Side-chain swaps in a minibinder against a halobacterial BsuPI domain protein

The target, an intracellular proteinase inhibitor BsuPI domain-containing protein from Halobacteria (possibly a single domain of it): MCSQTVETDSAPVYLLPSPTVGDAPDSLELTLANESATDLSFDPYSWSVRKKSASGWSEIEQEWSGGGTLTVASGDSETWSVETVVGYITESATLNSGAYSAAINVPNPNGDDWITCLAVFGLR

The starting design, a 68-residue minibinder: MESLEEFLERHGVKNKSLKHFFQQMEDLREEFGPEYFQRTIDSFVELMNEYGVPKQYIEIFKEYFENQ

The site is made of target strands and their neighboring loops. Binder helix 2 lies along target Y14, L16, T20 and V120, while helix 3 meets target R50, K52, W57 and L118. The binder's loops reach the target's N-terminal stretch, which begins at M1.

All the complexes here are computer models, and each binding outcome is predicted from them rather than measured. Each variant is made from the baseline, the best design up to that point, and compared with it.

What happens when G52L puts a leucine in the loop after helix 3?

Result: The variant scores level with the starting design, which remains the baseline. The glycine only grazes target S3, and the leucine finds no lasting partner, so its hydrophobic bulk appears to go unused.

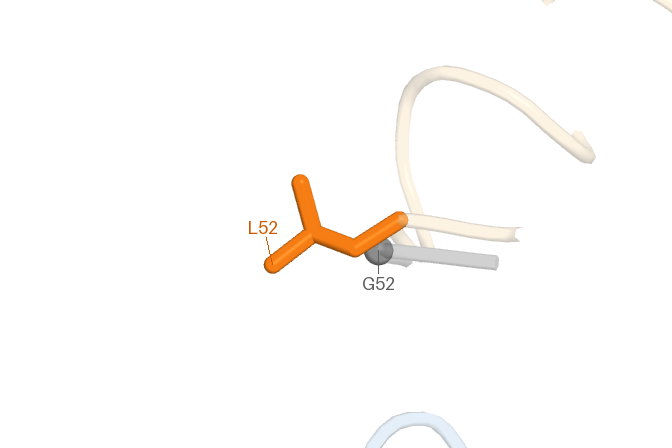
G52L in close-up, with the old side chain gray and the new one orange; target residues are blue in close-ups, but none is near enough to appear here. Dashes in these pictures mark polar contacts in a single prediction; the text counts only contacts that most of the models share.

How does K16T+F32I, a pair of swaps in helix 2, fare?

Result: It is predicted to bind far more weakly. Binder K16 rests against target Y14 and forms a salt bridge with target E35, whereas the short, uncharged threonine just brushes target A11. Binder F32 covers target G98 and G122, where the lack of side chains can let a flat ring lie close, and isoleucine loses that fit. Binder Q24 and L28 also slip off target V120. Either swap, or both, could be responsible.

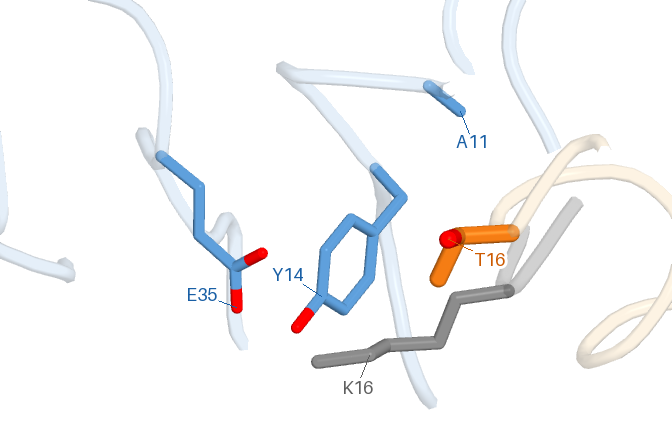
K16T, shown with target A11, Y14 and E35.

What does L28A+Y57Q do, in helices 2 and 4?

Result: This pair scores below the baseline. Alanine cannot reach target V120 and F121 as leucine does, and glutamine gives up the tyrosine's contact with target V6. Lost hydrophobic packing is a plausible cause, though the cost cannot be divided between the swaps.

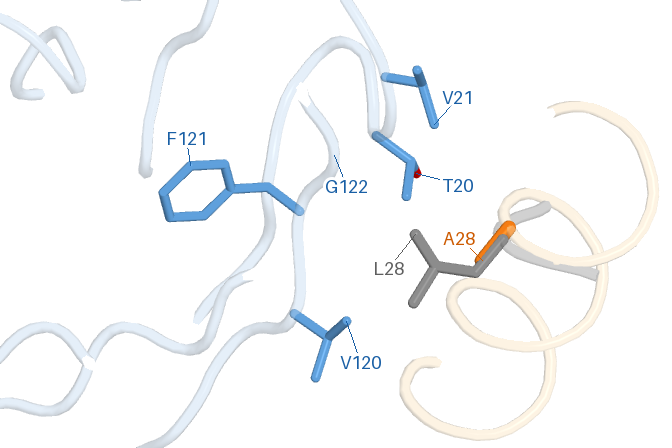
L28A, shown with target T20, V21, V120, F121 and G122.

What about S17W+F44V, in helices 2 and 3?

Result: Predicted binding is about the same, and neither swap is kept. Tryptophan trades the serine's hydrogen bond to the backbone of target C2 for packing against target A11 and Y14. Valine preserves the contact with target W57. Elsewhere, binder Y36 gains target K52 and A99, while binder H20 lets go of target Y14 and binder Q24 of target V120. The gains and losses may cancel.

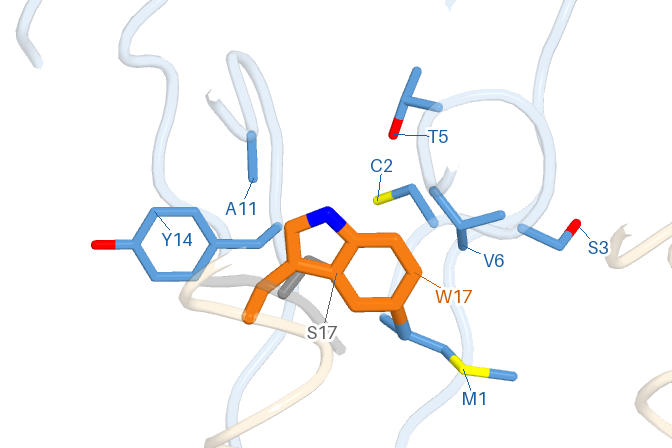
S17W, with target residues including C2, A11 and Y14.

How does L28I, in helix 2, compare?

Result: It is predicted to bind more tightly and becomes the baseline. Isoleucine meets target V120 and F121 just as leucine does, but it branches closer to the backbone. That shape may seat the surrounding residues better: binder Q24 now reaches target A119, binder F32 reaches target L123, and binder Y36 hydrogen-bonds to the backbone of target A99.

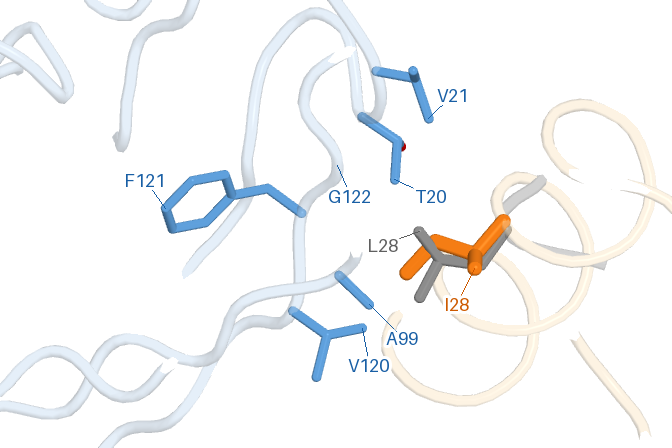
L28I, with target residues including A99, V120 and F121.

With I28 in place, what comes of M25S+Y51Q?

Result: The variant scores above the baseline, and both swaps are carried forward. At position 25 in helix 2, methionine and serine alike only skim target V120. In helix 3, the tyrosine lies against target A103, T116 and L118, while the glutamine's amide hydrogen-bonds to the backbones of target M1 and T116. Binder M48 also gains contact with target M1. The new bonds could help, but the two swaps arrive together and neither can take the credit alone.

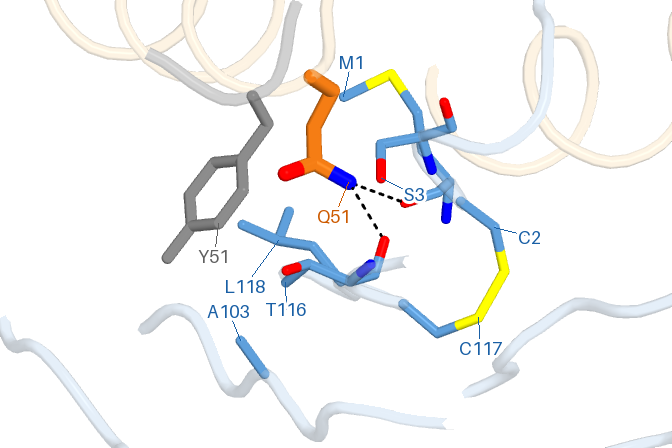
Y51Q, with target residues including M1, A103, T116 and L118.

What is the effect of S43D, in helix 3?

Result: There is little predicted change, so serine stays. Aspartate turns a hydrogen bond with target K52 into a salt bridge, keeps the contacts with target W57 and adds target G56. A surface charge pair competes with water, which may be why it offers no advantage.

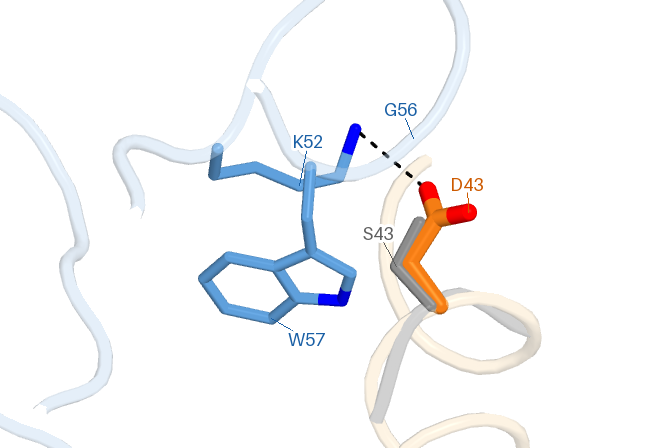
S43D, shown with target K52, G56 and W57.

How does the design respond to F21S, in helix 2?

Result: It is predicted to bind more weakly. The phenylalanine spans target M1, L118 and V120, and serine retains only M1. Binder Q24 also loses its packing against target V120, and binder I28 its packing against target F121. This hydrophobic patch seems to call for a large nonpolar side chain.

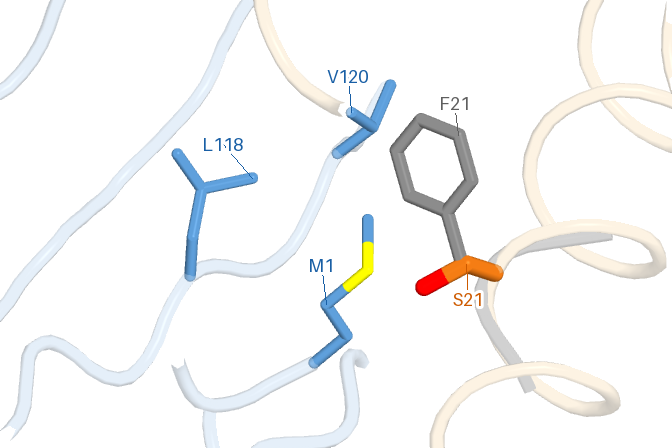
F21S, shown with target M1, L118 and V120.

Where does S17G+T40N, in helices 2 and 3, land?

Result: It scores above the baseline and replaces it. Asparagine stays against target K52, as threonine does, and adds a hydrogen bond to it, an amide oxygen being a good acceptor for lysine. Glycine gives up the serine's hydrogen bonds to the backbone of target M1 and C2, and binder Y36 loses its bond to target A99. The new bond to the lysine may outweigh these losses, but neither swap is tested alone.

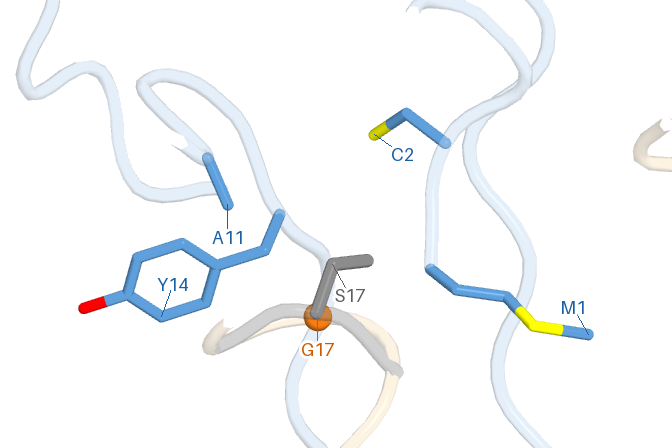
S17G, shown with target M1, C2, A11 and Y14.

On this new baseline, what does F7Y+S43D do?

Result: It scores about even and is set aside. Position 7, in helix 1, has no stable contact with the target as either residue. Aspartate again forms a salt bridge with target K52, now with a hydrogen bond to the backbone of target G56 as well, and again no predicted benefit follows.

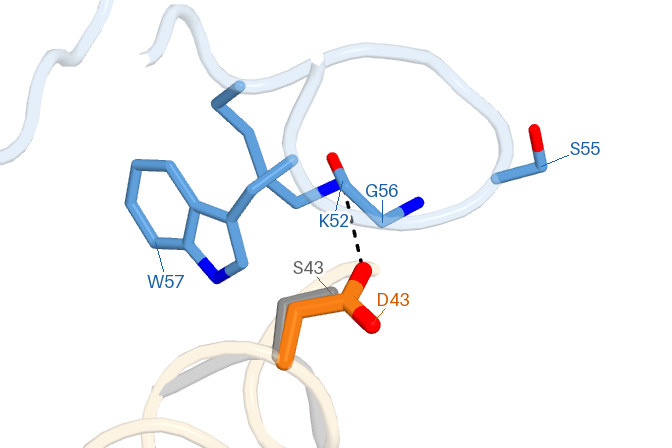
S43D, shown with target K52, S55, G56 and W57.

What follows from N15V+F44E, in the loop before helix 2 and in helix 3?

Result: The variant scores far below the baseline. Valine touches target T5 but cannot make the asparagine's hydrogen bonds to the backbone of target T5 and T8. Glutamate abandons the phenylalanine's partners, target W57 and V120, for a salt bridge with target K52, and binder N40 and S43 lose their hydrogen bonds to that lysine. A charge in this hydrophobic spot is a likely source of harm, although N15V may contribute.

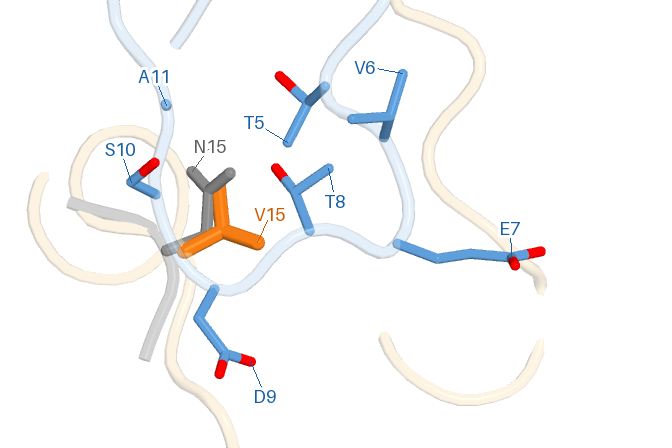
N15V, beside the target stretch from T5 to A11.

How does H11N+E46D turn out?

Result: Predicted binding holds steady, and the baseline stands. Neither residue at position 11 in helix 1 engages the target. In helix 3, the shorter aspartate loses only a glancing contact with target G56 and W57, so little seems to be at stake.

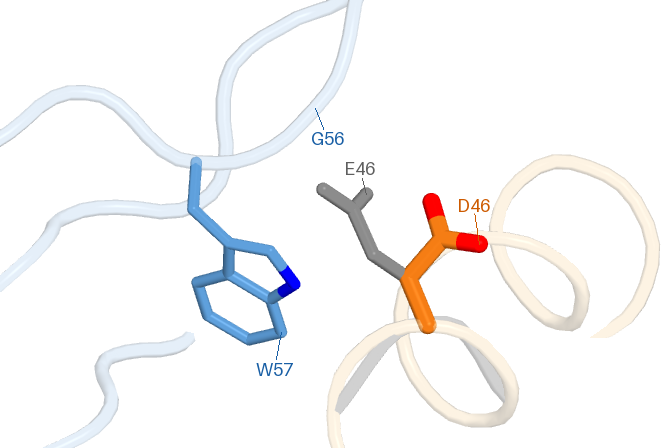
E46D, shown with target G56 and W57.

And K14H+E46M?

Result: The variant ties with the baseline and is not adopted. Histidine sits against target D9 as the loop's lysine does, and methionine stays at the fringe of target S55, G56 and W57, apparently too far out to bury much of itself.

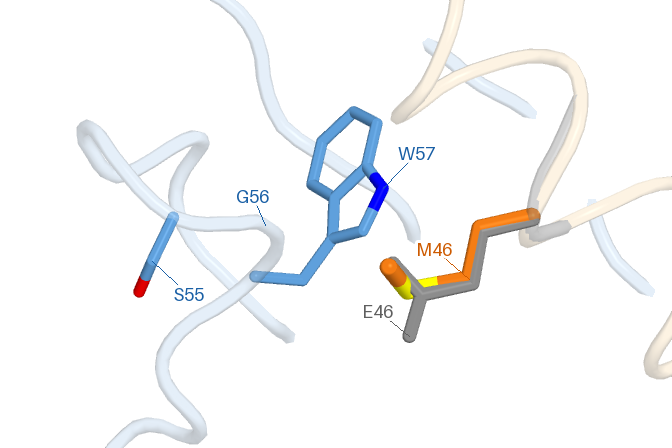
E46M, shown with target S55, G56 and W57.

What does H20L+D27Y bring to helix 2?

Result: It scores much like the baseline, which is retained. Leucine takes over the histidine's contacts with target Y14 and L16. Tyrosine still leans on target T20 but lacks the aspartate's hydrogen bond to it. Both positions seem to accept different chemistry while the contact remains.

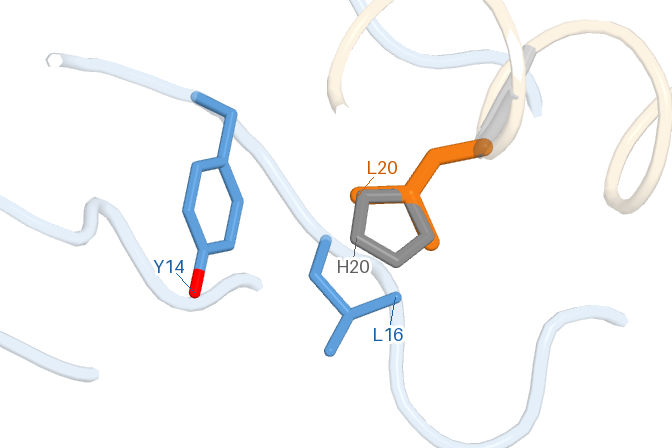
H20L, shown with target Y14 and L16.

What happens with K14R?

Result: No real difference is predicted, and lysine stays. Arginine keeps both the positive charge and the contact with target D9. Together with the histidine variant, this suggests a tolerant position.

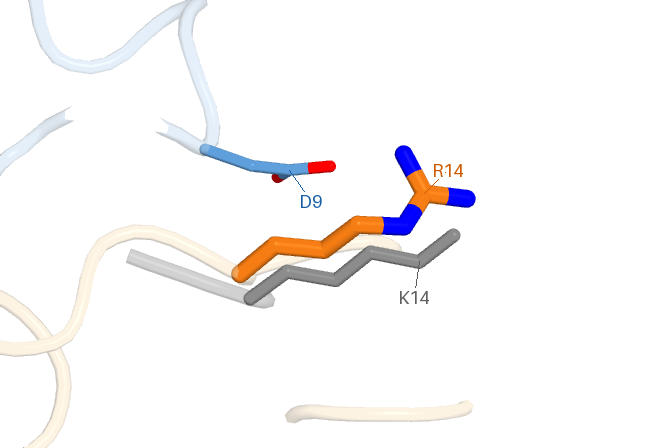
K14R, shown with target D9.

How does N15F, next along the loop, compare?

Result: It scores on a par with the baseline and is not kept. The ring lies against target T8 and D9 in place of the hydrogen bonds to the backbone of target T5 and T8. Those bonds therefore look replaceable, which points toward F44E as the main problem in N15V+F44E, without proving valine harmless.

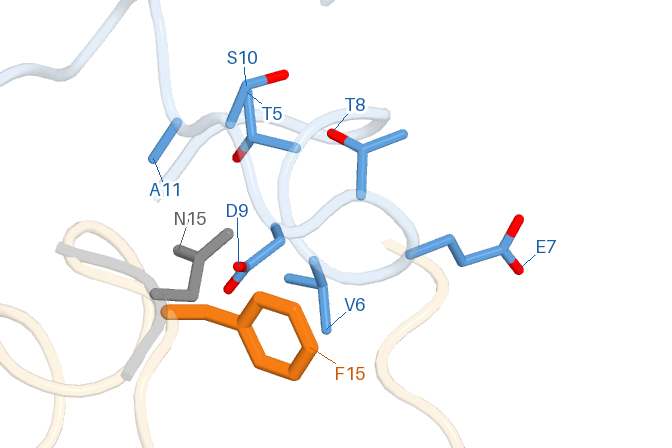
N15F, beside the target stretch from T5 to A11.

What if Q51Y restores the starting tyrosine?

Result: Predicted binding is essentially unchanged, so glutamine remains. Tyrosine exchanges the hydrogen bonds to the backbones of target M1 and T116 for broader packing across target M1, C2, S3, T116 and L118. Either arrangement appears to serve. The earlier gain from M25S+Y51Q may thus owe something to M25S, though that residue's contacts do not show how and the baseline has changed since.

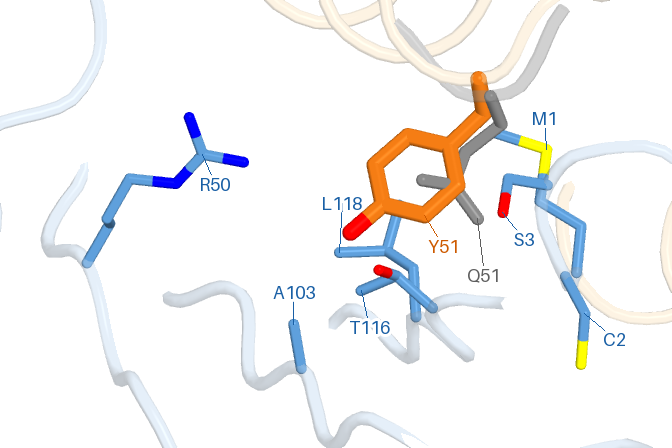
Q51Y, with target residues including M1, C2, S3, T116 and L118.

What does Y57N do in helix 4?

Result: The score hardly moves, and the baseline is kept. Both side chains make only fleeting contact with target V6. This hints that L28A is the costlier half of L28A+Y57Q, although the tyrosine sits more firmly against target V6 in the starting design.

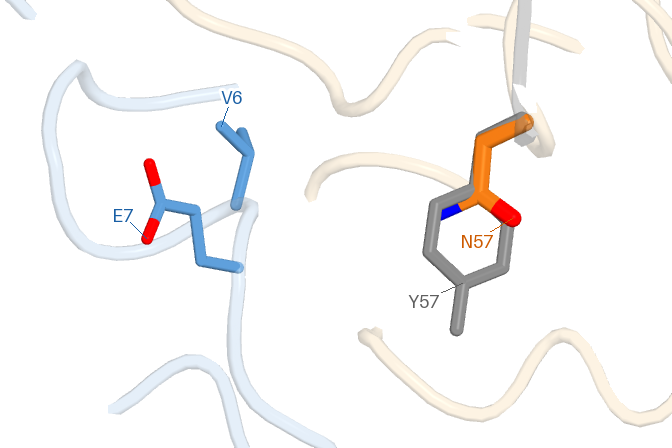
Y57N, shown with target V6 and E7.

How does F44L, in helix 3, fare?

Result: It is predicted to bind more weakly. Leucine keeps target V120 but loses target W57, and binder N40 loses its hydrogen bond to target K52. Being hydrophobic is apparently not enough here. Reaching the tryptophan may be what counts: the leucine and glutamate variants lose it and fall behind, while the valine variant, paired with S17W, keeps it and holds level.

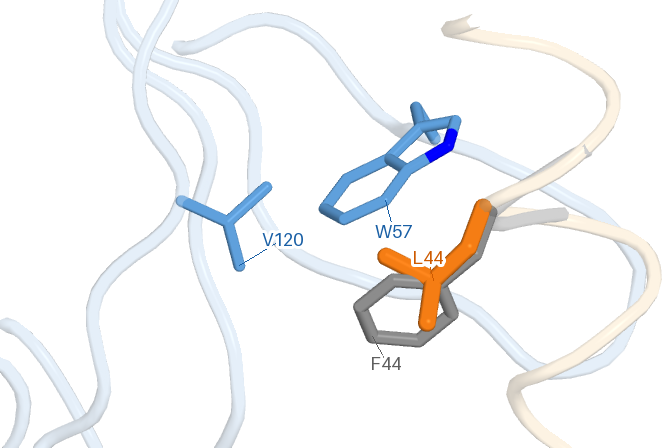
F44L, shown with target W57 and V120.

The best design overall carries S17G+M25S+L28I+T40N+Y51Q. It is predicted to bind far more tightly than the starting design, and its interface is modeled with confidence.

Its sequence: MESLEEFLERHGVKNKGLKHFFQQSEDIREEFGPEYFQRNIDSFVELMNEQGVPKQYIEIFKEYFENQ

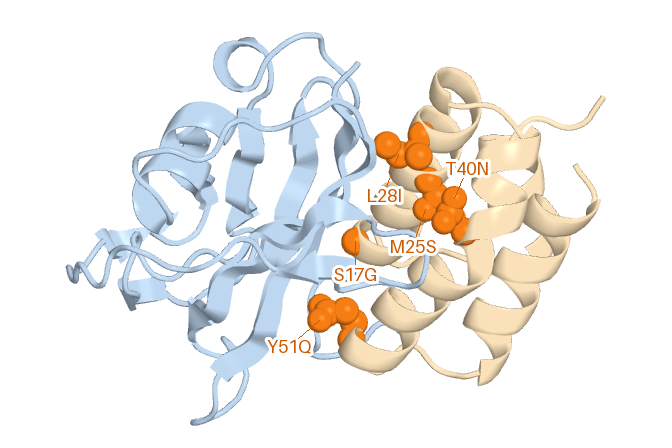
The whole final complex, with the target pale blue, the binder pale orange and the side chains that differ from the start as orange spheres.

Against this target, the predictions favor a well-fitted hydrophobic center. That means a large nonpolar side chain at binder position 21, over target M1, L118 and V120; isoleucine rather than leucine at 28, beside target F121; and a residue at 44, such as phenylalanine, that reaches target W57. They also favor keeping binder K16, paired with target E35, and binder F32, over target G98 and G122, though these two are only tested together.

Around that center, the favored design uses neutral polar side chains: binder N40 and S43 hydrogen-bond to target K52, and binder Q51 to the target backbone, although tyrosine does about as well at 51. Positions 17 and 25 are small, each adopted as half of a pair. Binder Q24 bonds to the backbone of target V120, and binder E31 and E50 form salt bridges with target R124 and R50, but no variant tests these. Binder positions 14, 15, 20, 27, 46, 52 and 57 each accept at least one substitution with little predicted effect.

The predictions argue against a small polar residue at 21, leucine at 44 and, less certainly, alanine at 28 or a charge at 44. They give no reward for an added salt bridge to target K52, and favor preserving the nonpolar contacts around target W57, L118, V120 and F121.